Biochemist: The target is a DUF4280 domain-containing protein from Clostridium: MGVEYIVRGAVMCCSCGSCPSNIKIPISHGSYVDNVPILNKTDNTTANISTFGICILTEKPCVVSPGQWTDVQEDKLISGNPALTTNSIMFTNCGGIIRFITSGQ

The starting antibody Fv, with heavy (HC) and light (LC) chains each numbered sequentially, is: VH: QVQLQQSGPELVKPGVSVKISCKASGYDLSTYTIYWVKQRPGQGLEWIGWIFPFDGRTKYNEKFKGKATLTADTSSSTASMQLSSLTSEDSAVYFCARDHDNSMDYWGQGTSVTVSS VL: DIVLTQSPASLAVSLGQRATISCRASESLYYYGNDYLNWYQQKPGQPPKLLIYRASNLESGIPARFSGSGSRTDFTLTINPVEADDVATYYCQQLYGLPVTFGSGTKLEIK

The two are predicted to dock like this:
Amino acid sequence: MGVEYIVRGAVMCCSCGSCPSNIKIPISHGSYVDNVPILNKTDNTTANISTFGICILTEKPCVVSPGQWTDVQEDKLISGNPALTTNSIMFTNCGGIIRFITSGQ
Amino acid sequence: QVQLQQSGPELVKPGVSVKISCKASGYDLSTYTIYWVKQRPGQGLEWIGWIFPFDGRTKYNEKFKGKATLTADTSSSTASMQLSSLTSEDSAVYFCARDHDNSMDYWGQGTSVTVSS
Amino acid sequence: DIVLTQSPASLAVSLGQRATISCRASESLYYYGNDYLNWYQQKPGQPPKLLIYRASNLESGIPARFSGSGSRTDFTLTINPVEADDVATYYCQQLYGLPVTFGSGTKLEIK
Repeated sequence: MGVEYIVRGAVMCCSCGSCPSNIKIPISHGSYVDNVPILNKTDNTTANISTFGICILTEKPCVVSPGQWTDVQEDKLISGNPALTTNSIMFTNCGGIIRFITSGQ
Repeated sequence: QVQLQQSGPELVKPGVSVKISCKASGYDLSTYTIYWVKQRPGQGLEWIGWIFPFDGRTKYNEKFKGKATLTADTSSSTASMQLSSLTSEDSAVYFCARDHDNSMDYWGQGTSVTVSS
Repeated sequence: DIVLTQSPASLAVSLGQRATISCRASESLYYYGNDYLNWYQQKPGQPPKLLIYRASNLESGIPARFSGSGSRTDFTLTINPVEADDVATYYCQQLYGLPVTFGSGTKLEIK
């Protein structure tokens, strides 16, 4: 599968979570693929990222403190910031890794 | 339209095994966790376990370890539960349900299993 | 295991009136800004149907006459006004901790 830009509704999983989560973007940056908003590196807050079910090890809700996106597309700027792609990942403060399963496209 | 279609009712004798299927349509099975739930009249709803079809990870309620085995085949968009060594206590309706955002947002229609002596 | 105690076990309500169903958890379901309690409706011969998730959020497509409230250990499902279509059994469910557990159910009837 080729590398794709991330749009609203892309499915993420966390390495410690029981369930995936869809990335959210309440207010679009103004760029779209087929009328669906594109996400960028700044989409790293609890408004974008919720929970991943229950943590397999702790057996409590898998709530992460979001960190920073890495492996972003540095040469494609969405509202001045690098676009997220299917290669982008986030290391969480509790040792989990968030990655994309789908682009939302 | 998201749909979970379960296999039909089973009438079986004690000691055999059955396999209940749950076929997903209208979404990609691999991207959502599937929960399995047992319901007996007067006993309410009991969680059996879950499976995340993307990588096959599972978690079981301790009560059902050794009784239930959860599998998924993403190429056929089907999650399955095998119940082994059936007894009358296993007579129930069994549901599959999709997890979304820490809730079970879509449910299969249920599969009745009746274990008769 | 987290025990969810529903009350009442059954209730009869006149059309157009308010129905209130309680769910009490044996420990707090609050975790980092959310209460992990859901409400389902189940009619005879049908699977459960999600009404309310994480205590107070109305599921898409569910009428606004359904609402959820409460926090930590005490939760309420409110149906106002009650309509004939609301005859069903209602279950609370926690997804805070394993094993996942459900309340024993509350049967709503029209009197």

Structural biologist: Every structure and effect on binding here is computed rather than measured.

Biochemist: HC T33 hydrogen-bonds to the target's S18 backbone and, like HC D99, touches target C19. Does HC T33V with D99F leave binding intact?

Structural biologist: No, predicted binding is impaired. No reliable pose emerges, so contacts cannot explain why or single out either edit.

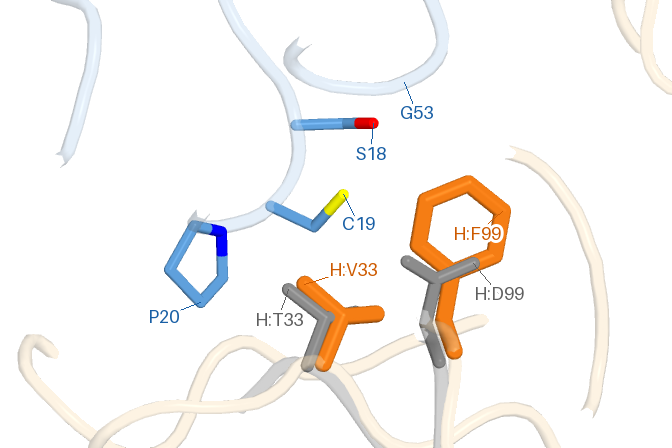
HC T33V and D99F near target S18, C19, P20 and G53, with old side chains gray, new ones orange and target residues blue. These views use one predicted model apiece and draw its polar contacts as dashes; the text goes by what most predictions agree on, which may be fewer bonds.

Biochemist: After HC T33Y alone, replacing that threonine beside target S18, does binding go down?

Structural biologist: Yes, in the model it does. Tyrosine spreads over target G17 through P20 and bonds to the G17 backbone, while HC R57 loses its bond there. The ring probably crowds its neighbors.

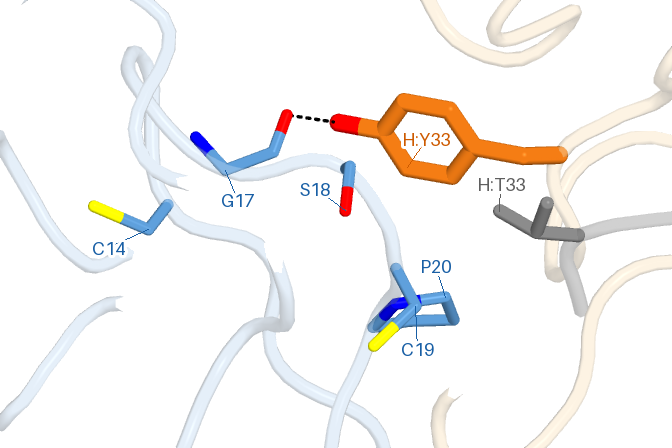
HC T33Y beside target G17 through P20.

Biochemist: HC T31 touches target V11, and LC L98 touches target I54 and E59. Does HC T31I with LC L98I outperform the parent sequence?

Structural biologist: No, they are predicted to perform alike. HC I31 shifts to target P20 and I101, while LC I98 keeps only target E59. Gains and losses may cancel.

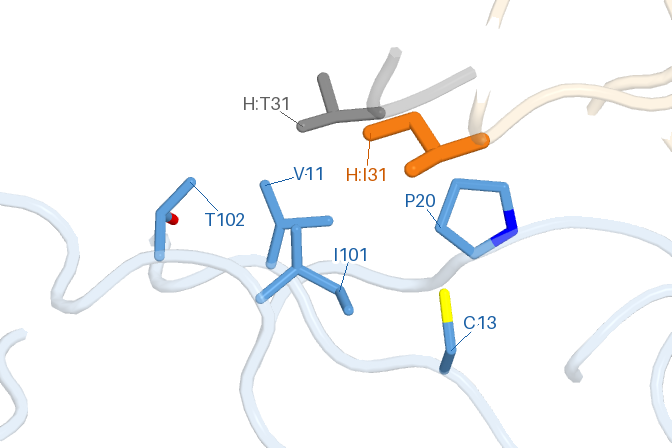
HC T31I near target V11, P20 and I101.

Biochemist: Suppose HC T33N puts another polar residue against target S18 and C19. What happens?

Structural biologist: Binding is expected to weaken. Asparagine keeps both interactions and nearby binder residues gain others, so the contacts do not explain the loss.

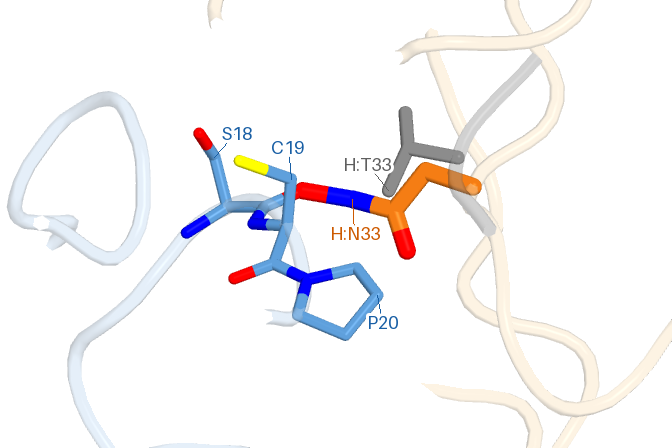
HC T33N beside target S18, C19 and P20.

Biochemist: LC L95 only grazes target I54 and P61. Does LC L95F leave binding intact?

Structural biologist: Yes, and predicted binding improves. Phenylalanine rests against target I54, and LC L98 gains a backbone hydrogen bond with target E59. The larger hydrophobic group may seat the loop better. This becomes the parent sequence.

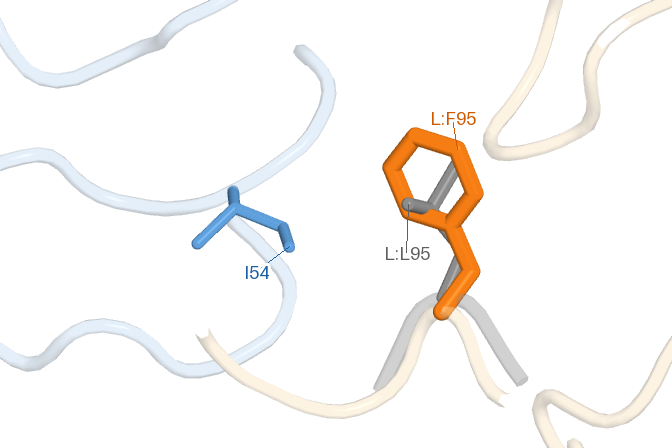
LC L95F beside target I54.

Biochemist: HC W50 touches target S18, and HC N102 hydrogen-bonds to target T51 and the G53 backbone. After HC W50H with N102V, does binding drop?

Structural biologist: Yes, it is predicted to drop. Histidine finds no steady contact, and valine touches target G53 without either hydrogen bond. Lost packing, lost bonds or both could be responsible.

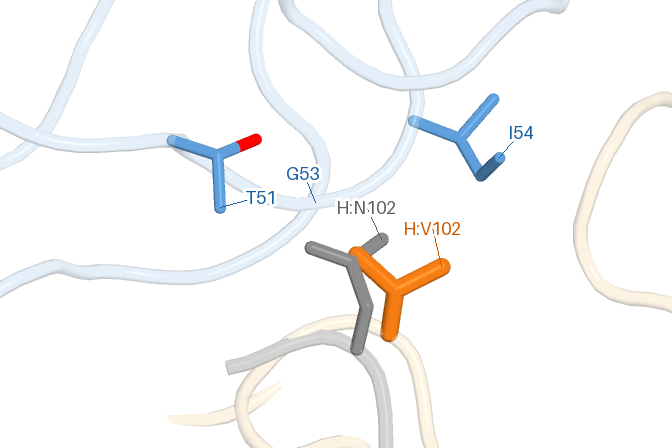
HC N102V near target T51, G53 and I54.

Biochemist: HC T31 meets target V11, and HC F54 meets target I101. Does HC T31D with F54W beat the parent sequence?

Structural biologist: No, it underperforms in the model. Aspartate keeps target V11, and tryptophan reaches target C13, R99 and I101. A charge beside valine may be costly, but so may the bigger ring.

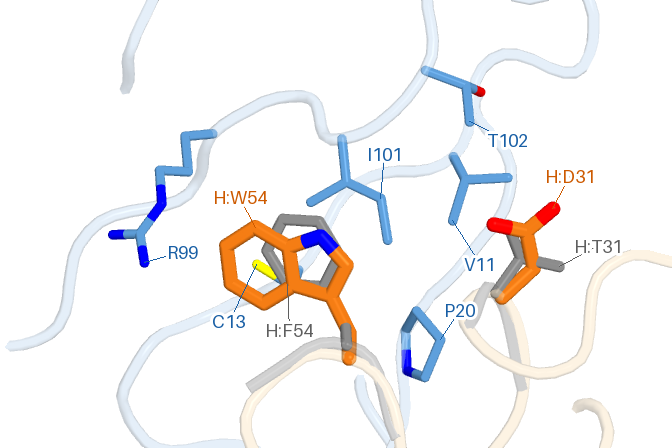
HC T31D and F54W near target V11, C13, R99 and I101.

Biochemist: LC F95 lies against target I54, and LC Y96 against target K60. What would LC F95Q with Y96V do?

Structural biologist: Predicted binding weakens. Glutamine still meets target I54, while valine moves to target P61. Giving up both rings plausibly thins the packing.

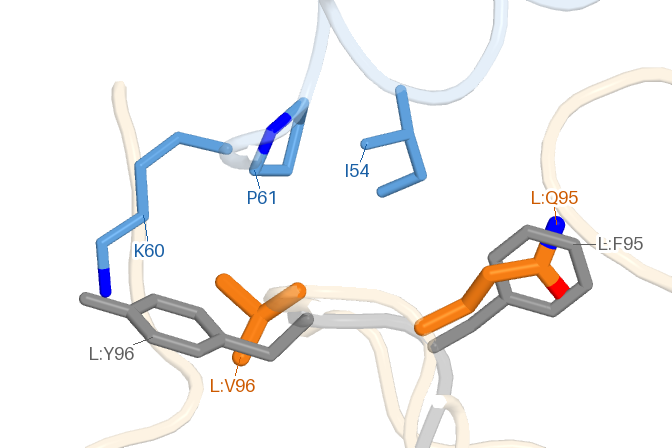
LC F95Q and Y96V near target I54, K60 and P61.

Biochemist: HC F52 contacts target C13 and P20. Does HC F52V leave binding intact?

Structural biologist: Yes, predicted binding is essentially untouched. Valine touches target S18 instead, suggesting the ring is dispensable. The parent sequence stays.

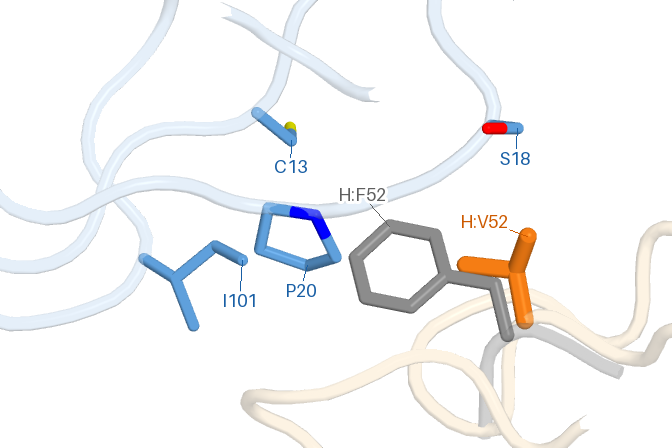
HC F52V near target C13, S18 and P20.

Biochemist: HC T33 still engages target S18 and C19. With LC F95 now present, does HC T33N lower binding?

Structural biologist: Yes, predicted binding falls sharply. Asparagine retains both interactions, but HC R57 leaves target I56 and LC L98 loses its backbone bond to target E59. The wider fit may be disturbed.

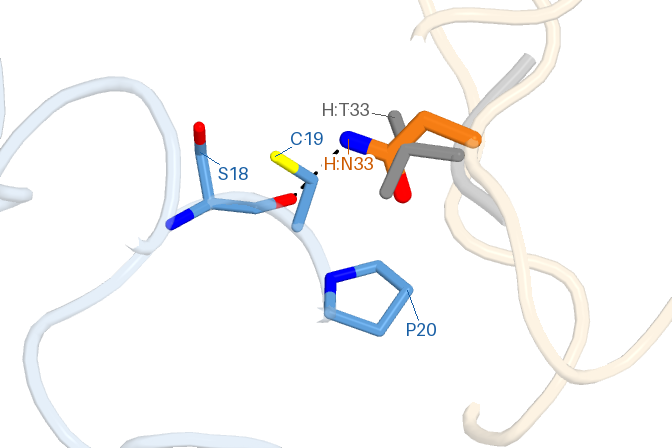
HC T33N with target S18, C19 and P20.

Biochemist: HC F54 touches target I101, HC D101 grazes target T51, and LC Y96 touches target K60. Does the variant with HC F54Y, HC D101Q and LC Y96D outperform the parent sequence?

Structural biologist: Yes, it is predicted to, and all three edits carry forward. Tyrosine keeps target I101, and glutamine settles against target T51, though HC N102 loses its bond there. Aspartate makes a salt bridge and a backbone hydrogen bond with target K60. That charge pairing may help, but no edit is isolated.

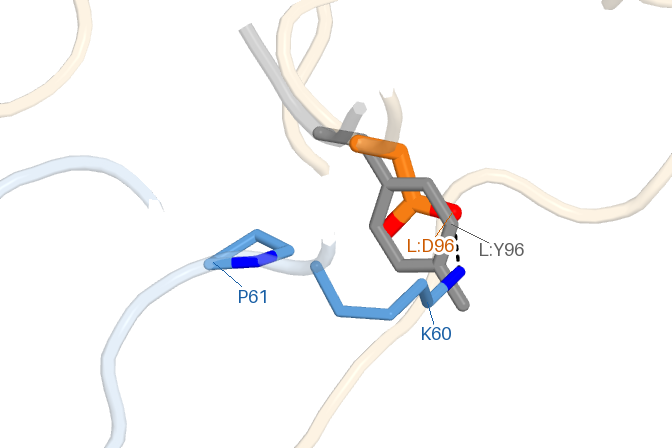
LC Y96D beside target K60 and P61.

Biochemist: HC T31 contacts target V11, HC T33 target S18 and C19, and LC L98 target I54 and E59. Suppose HC T31D, HC T33I and LC L98H come together?

Structural biologist: Binding is expected to weaken greatly, with no dependable pose to interpret. Isoleucine lacks threonine's hydroxyl, but any of the edits could contribute.

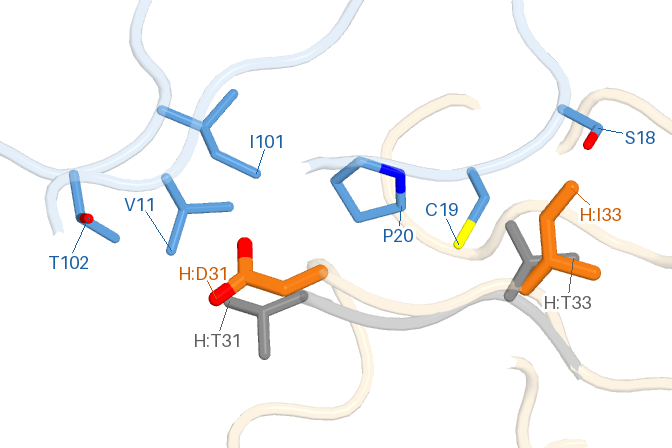
HC T31D and T33I laid onto the parent sequence's pose, near target V11, S18 and C19.

Biochemist: HC Y54 meets target I101, LC Y31 covers target K60, P61 and V63, and LC F95 meets target I54. Do HC Y54N, LC Y31R and LC F95K together leave binding intact?

Structural biologist: No, predicted binding is severely impaired. Asparagine bonds to target R99 instead, arginine sits close to the positive target K60, and lysine scarcely reaches target I54. Repulsion and lost aromatic packing are both plausible causes.

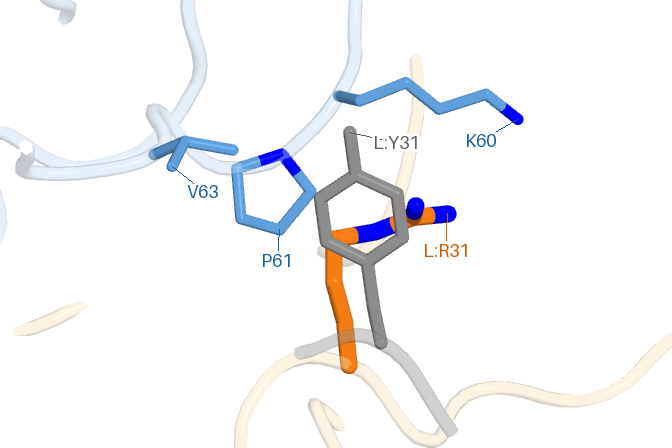
LC Y31R near target K60, P61 and V63.

Biochemist: HC F52 sits against target C13 and P20. After HC F52W, does binding go down?

Structural biologist: Yes, steeply in the prediction. Tryptophan keeps both contacts and adds target I101, which does not explain the drop. It may simply be too bulky.

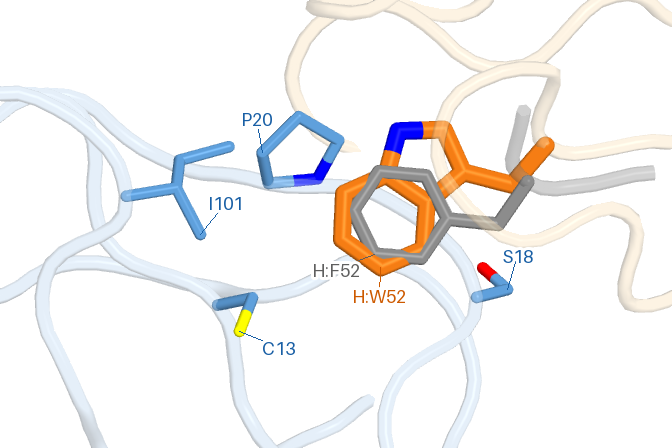
HC F52W near target C13, P20 and I101.

Biochemist: HC S30 just brushes target I101. Does HC S30T, with F52L replacing that ring beside target C13 and P20, outperform the parent sequence?

Structural biologist: Yes, modelled binding improves, and both edits are kept. Threonine only skims the target, leucine holds target P20, and HC R57 gains target S15. Leucine may fit more comfortably, though its share of the gain is unknown.

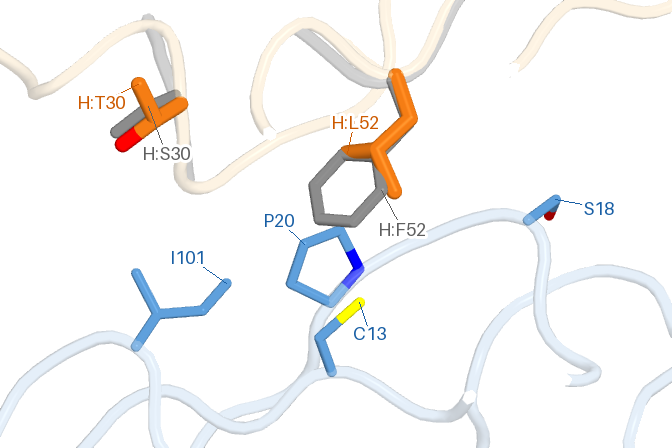
HC S30T and F52L near target C13, P20 and I101.

Biochemist: HC T31 touches target V11, LC F95 now only grazes target I54 and P61, and LC D96 pairs with target K60. What would HC T31Y with LC F95W and D96F do?

Structural biologist: Predicted binding weakens. Tyrosine adds target I101 and T102, tryptophan meets target I54, and phenylalanine touches target K60. The extra packing may not repay the lost salt bridge.

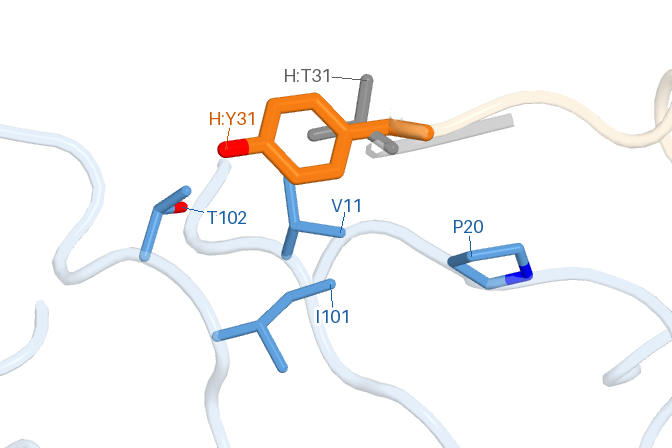
HC T31Y near target V11, I101 and T102.

Biochemist: HC Y32 skims target P20 and N22, as LC F95 does target I54 and P61. Does HC Y32T with LC F95M leave binding intact?

Structural biologist: Yes, computed binding is about the same. Both new residues hardly reach the target, which may explain the tolerance. Neither edit is kept.

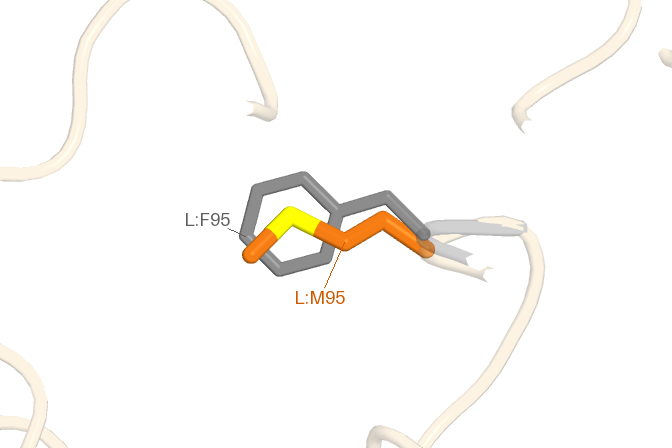
LC F95M, with no target residue close enough to draw.

Biochemist: HC Y54 rests on target I101. After HC Y54L, does binding fall?

Structural biologist: Yes, in the model it falls. Leucine touches target C13 and I101, but HC R57 loses target S15 and HC Q101 loses target T51, although HC N102 regains its bond there. Tyrosine may support a better overall fit.

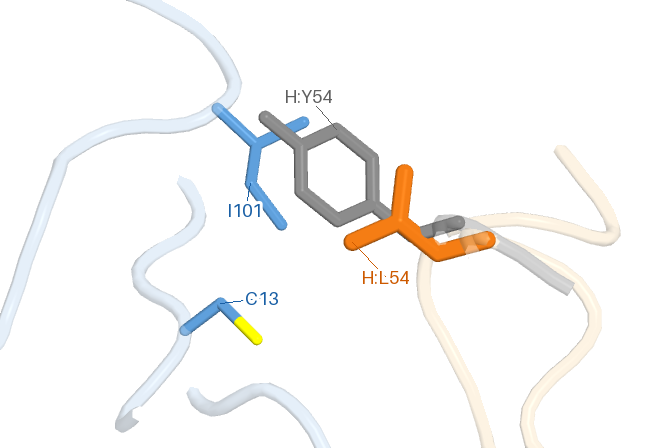
HC Y54L beside target C13 and I101.

Biochemist: Which design comes out best overall?

Structural biologist: The one with HC S30T, F52L, F54Y and D101Q, plus LC L95F and Y96D. It has a confidently modelled interface and is predicted to bind far better than the start: VH: QVQLQQSGPELVKPGVSVKISCKASGYDLTTYTIYWVKQRPGQGLEWIGWILPYDGRTKYNEKFKGKATLTADTSSSTASMQLSSLTSEDSAVYFCARDHQNSMDYWGQGTSVTVSS VL: DIVLTQSPASLAVSLGQRATISCRASESLYYYGNDYLNWYQQKPGQPPKLLIYRASNLESGIPARFSGSGSRTDFTLTINPVEADDVATYYCQQFDGLPVTFGSGTKLEIK

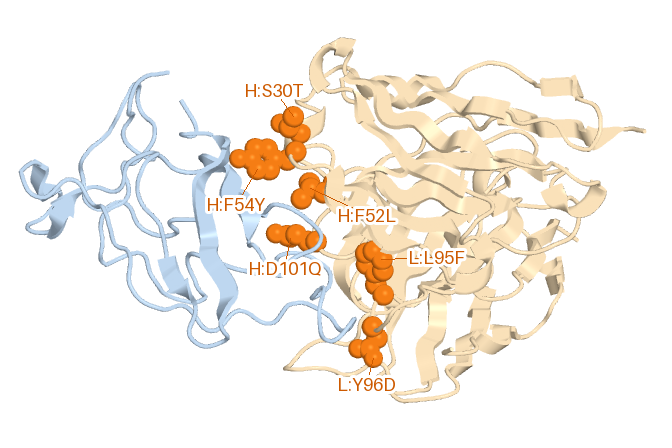
The final complex, with the target pale blue, the binder pale orange and side chains that differ from the start as orange spheres.

Biochemist: What does this target want from a binder?

Structural biologist: At the target's G17 to P20 loop, the predictions favor small, hydrogen-bonding HC T33, since every variant replacing it fares worse. HC W50 and R57 also hold this loop, and HC 52 suits a moderate hydrophobic residue such as leucine. Tyrosine beats leucine at HC 54 against target I101, while the amides HC Q101 and N102 bond to target S50 and G53.

Around target E59 and K60, the predictions favor complementary charges, supplied by HC K59 and LC D96. Aromatic LC Y31, Y32 and Y36 cover target P61 and V63, LC L98 meets target I54, and phenylalanine beats leucine at LC 95.

They argue against tryptophan at HC 52 and, less certainly because those edits come in groups, against aspartate at HC 31 or positive charge near target K60. More contacts alone do not ensure better predicted binding.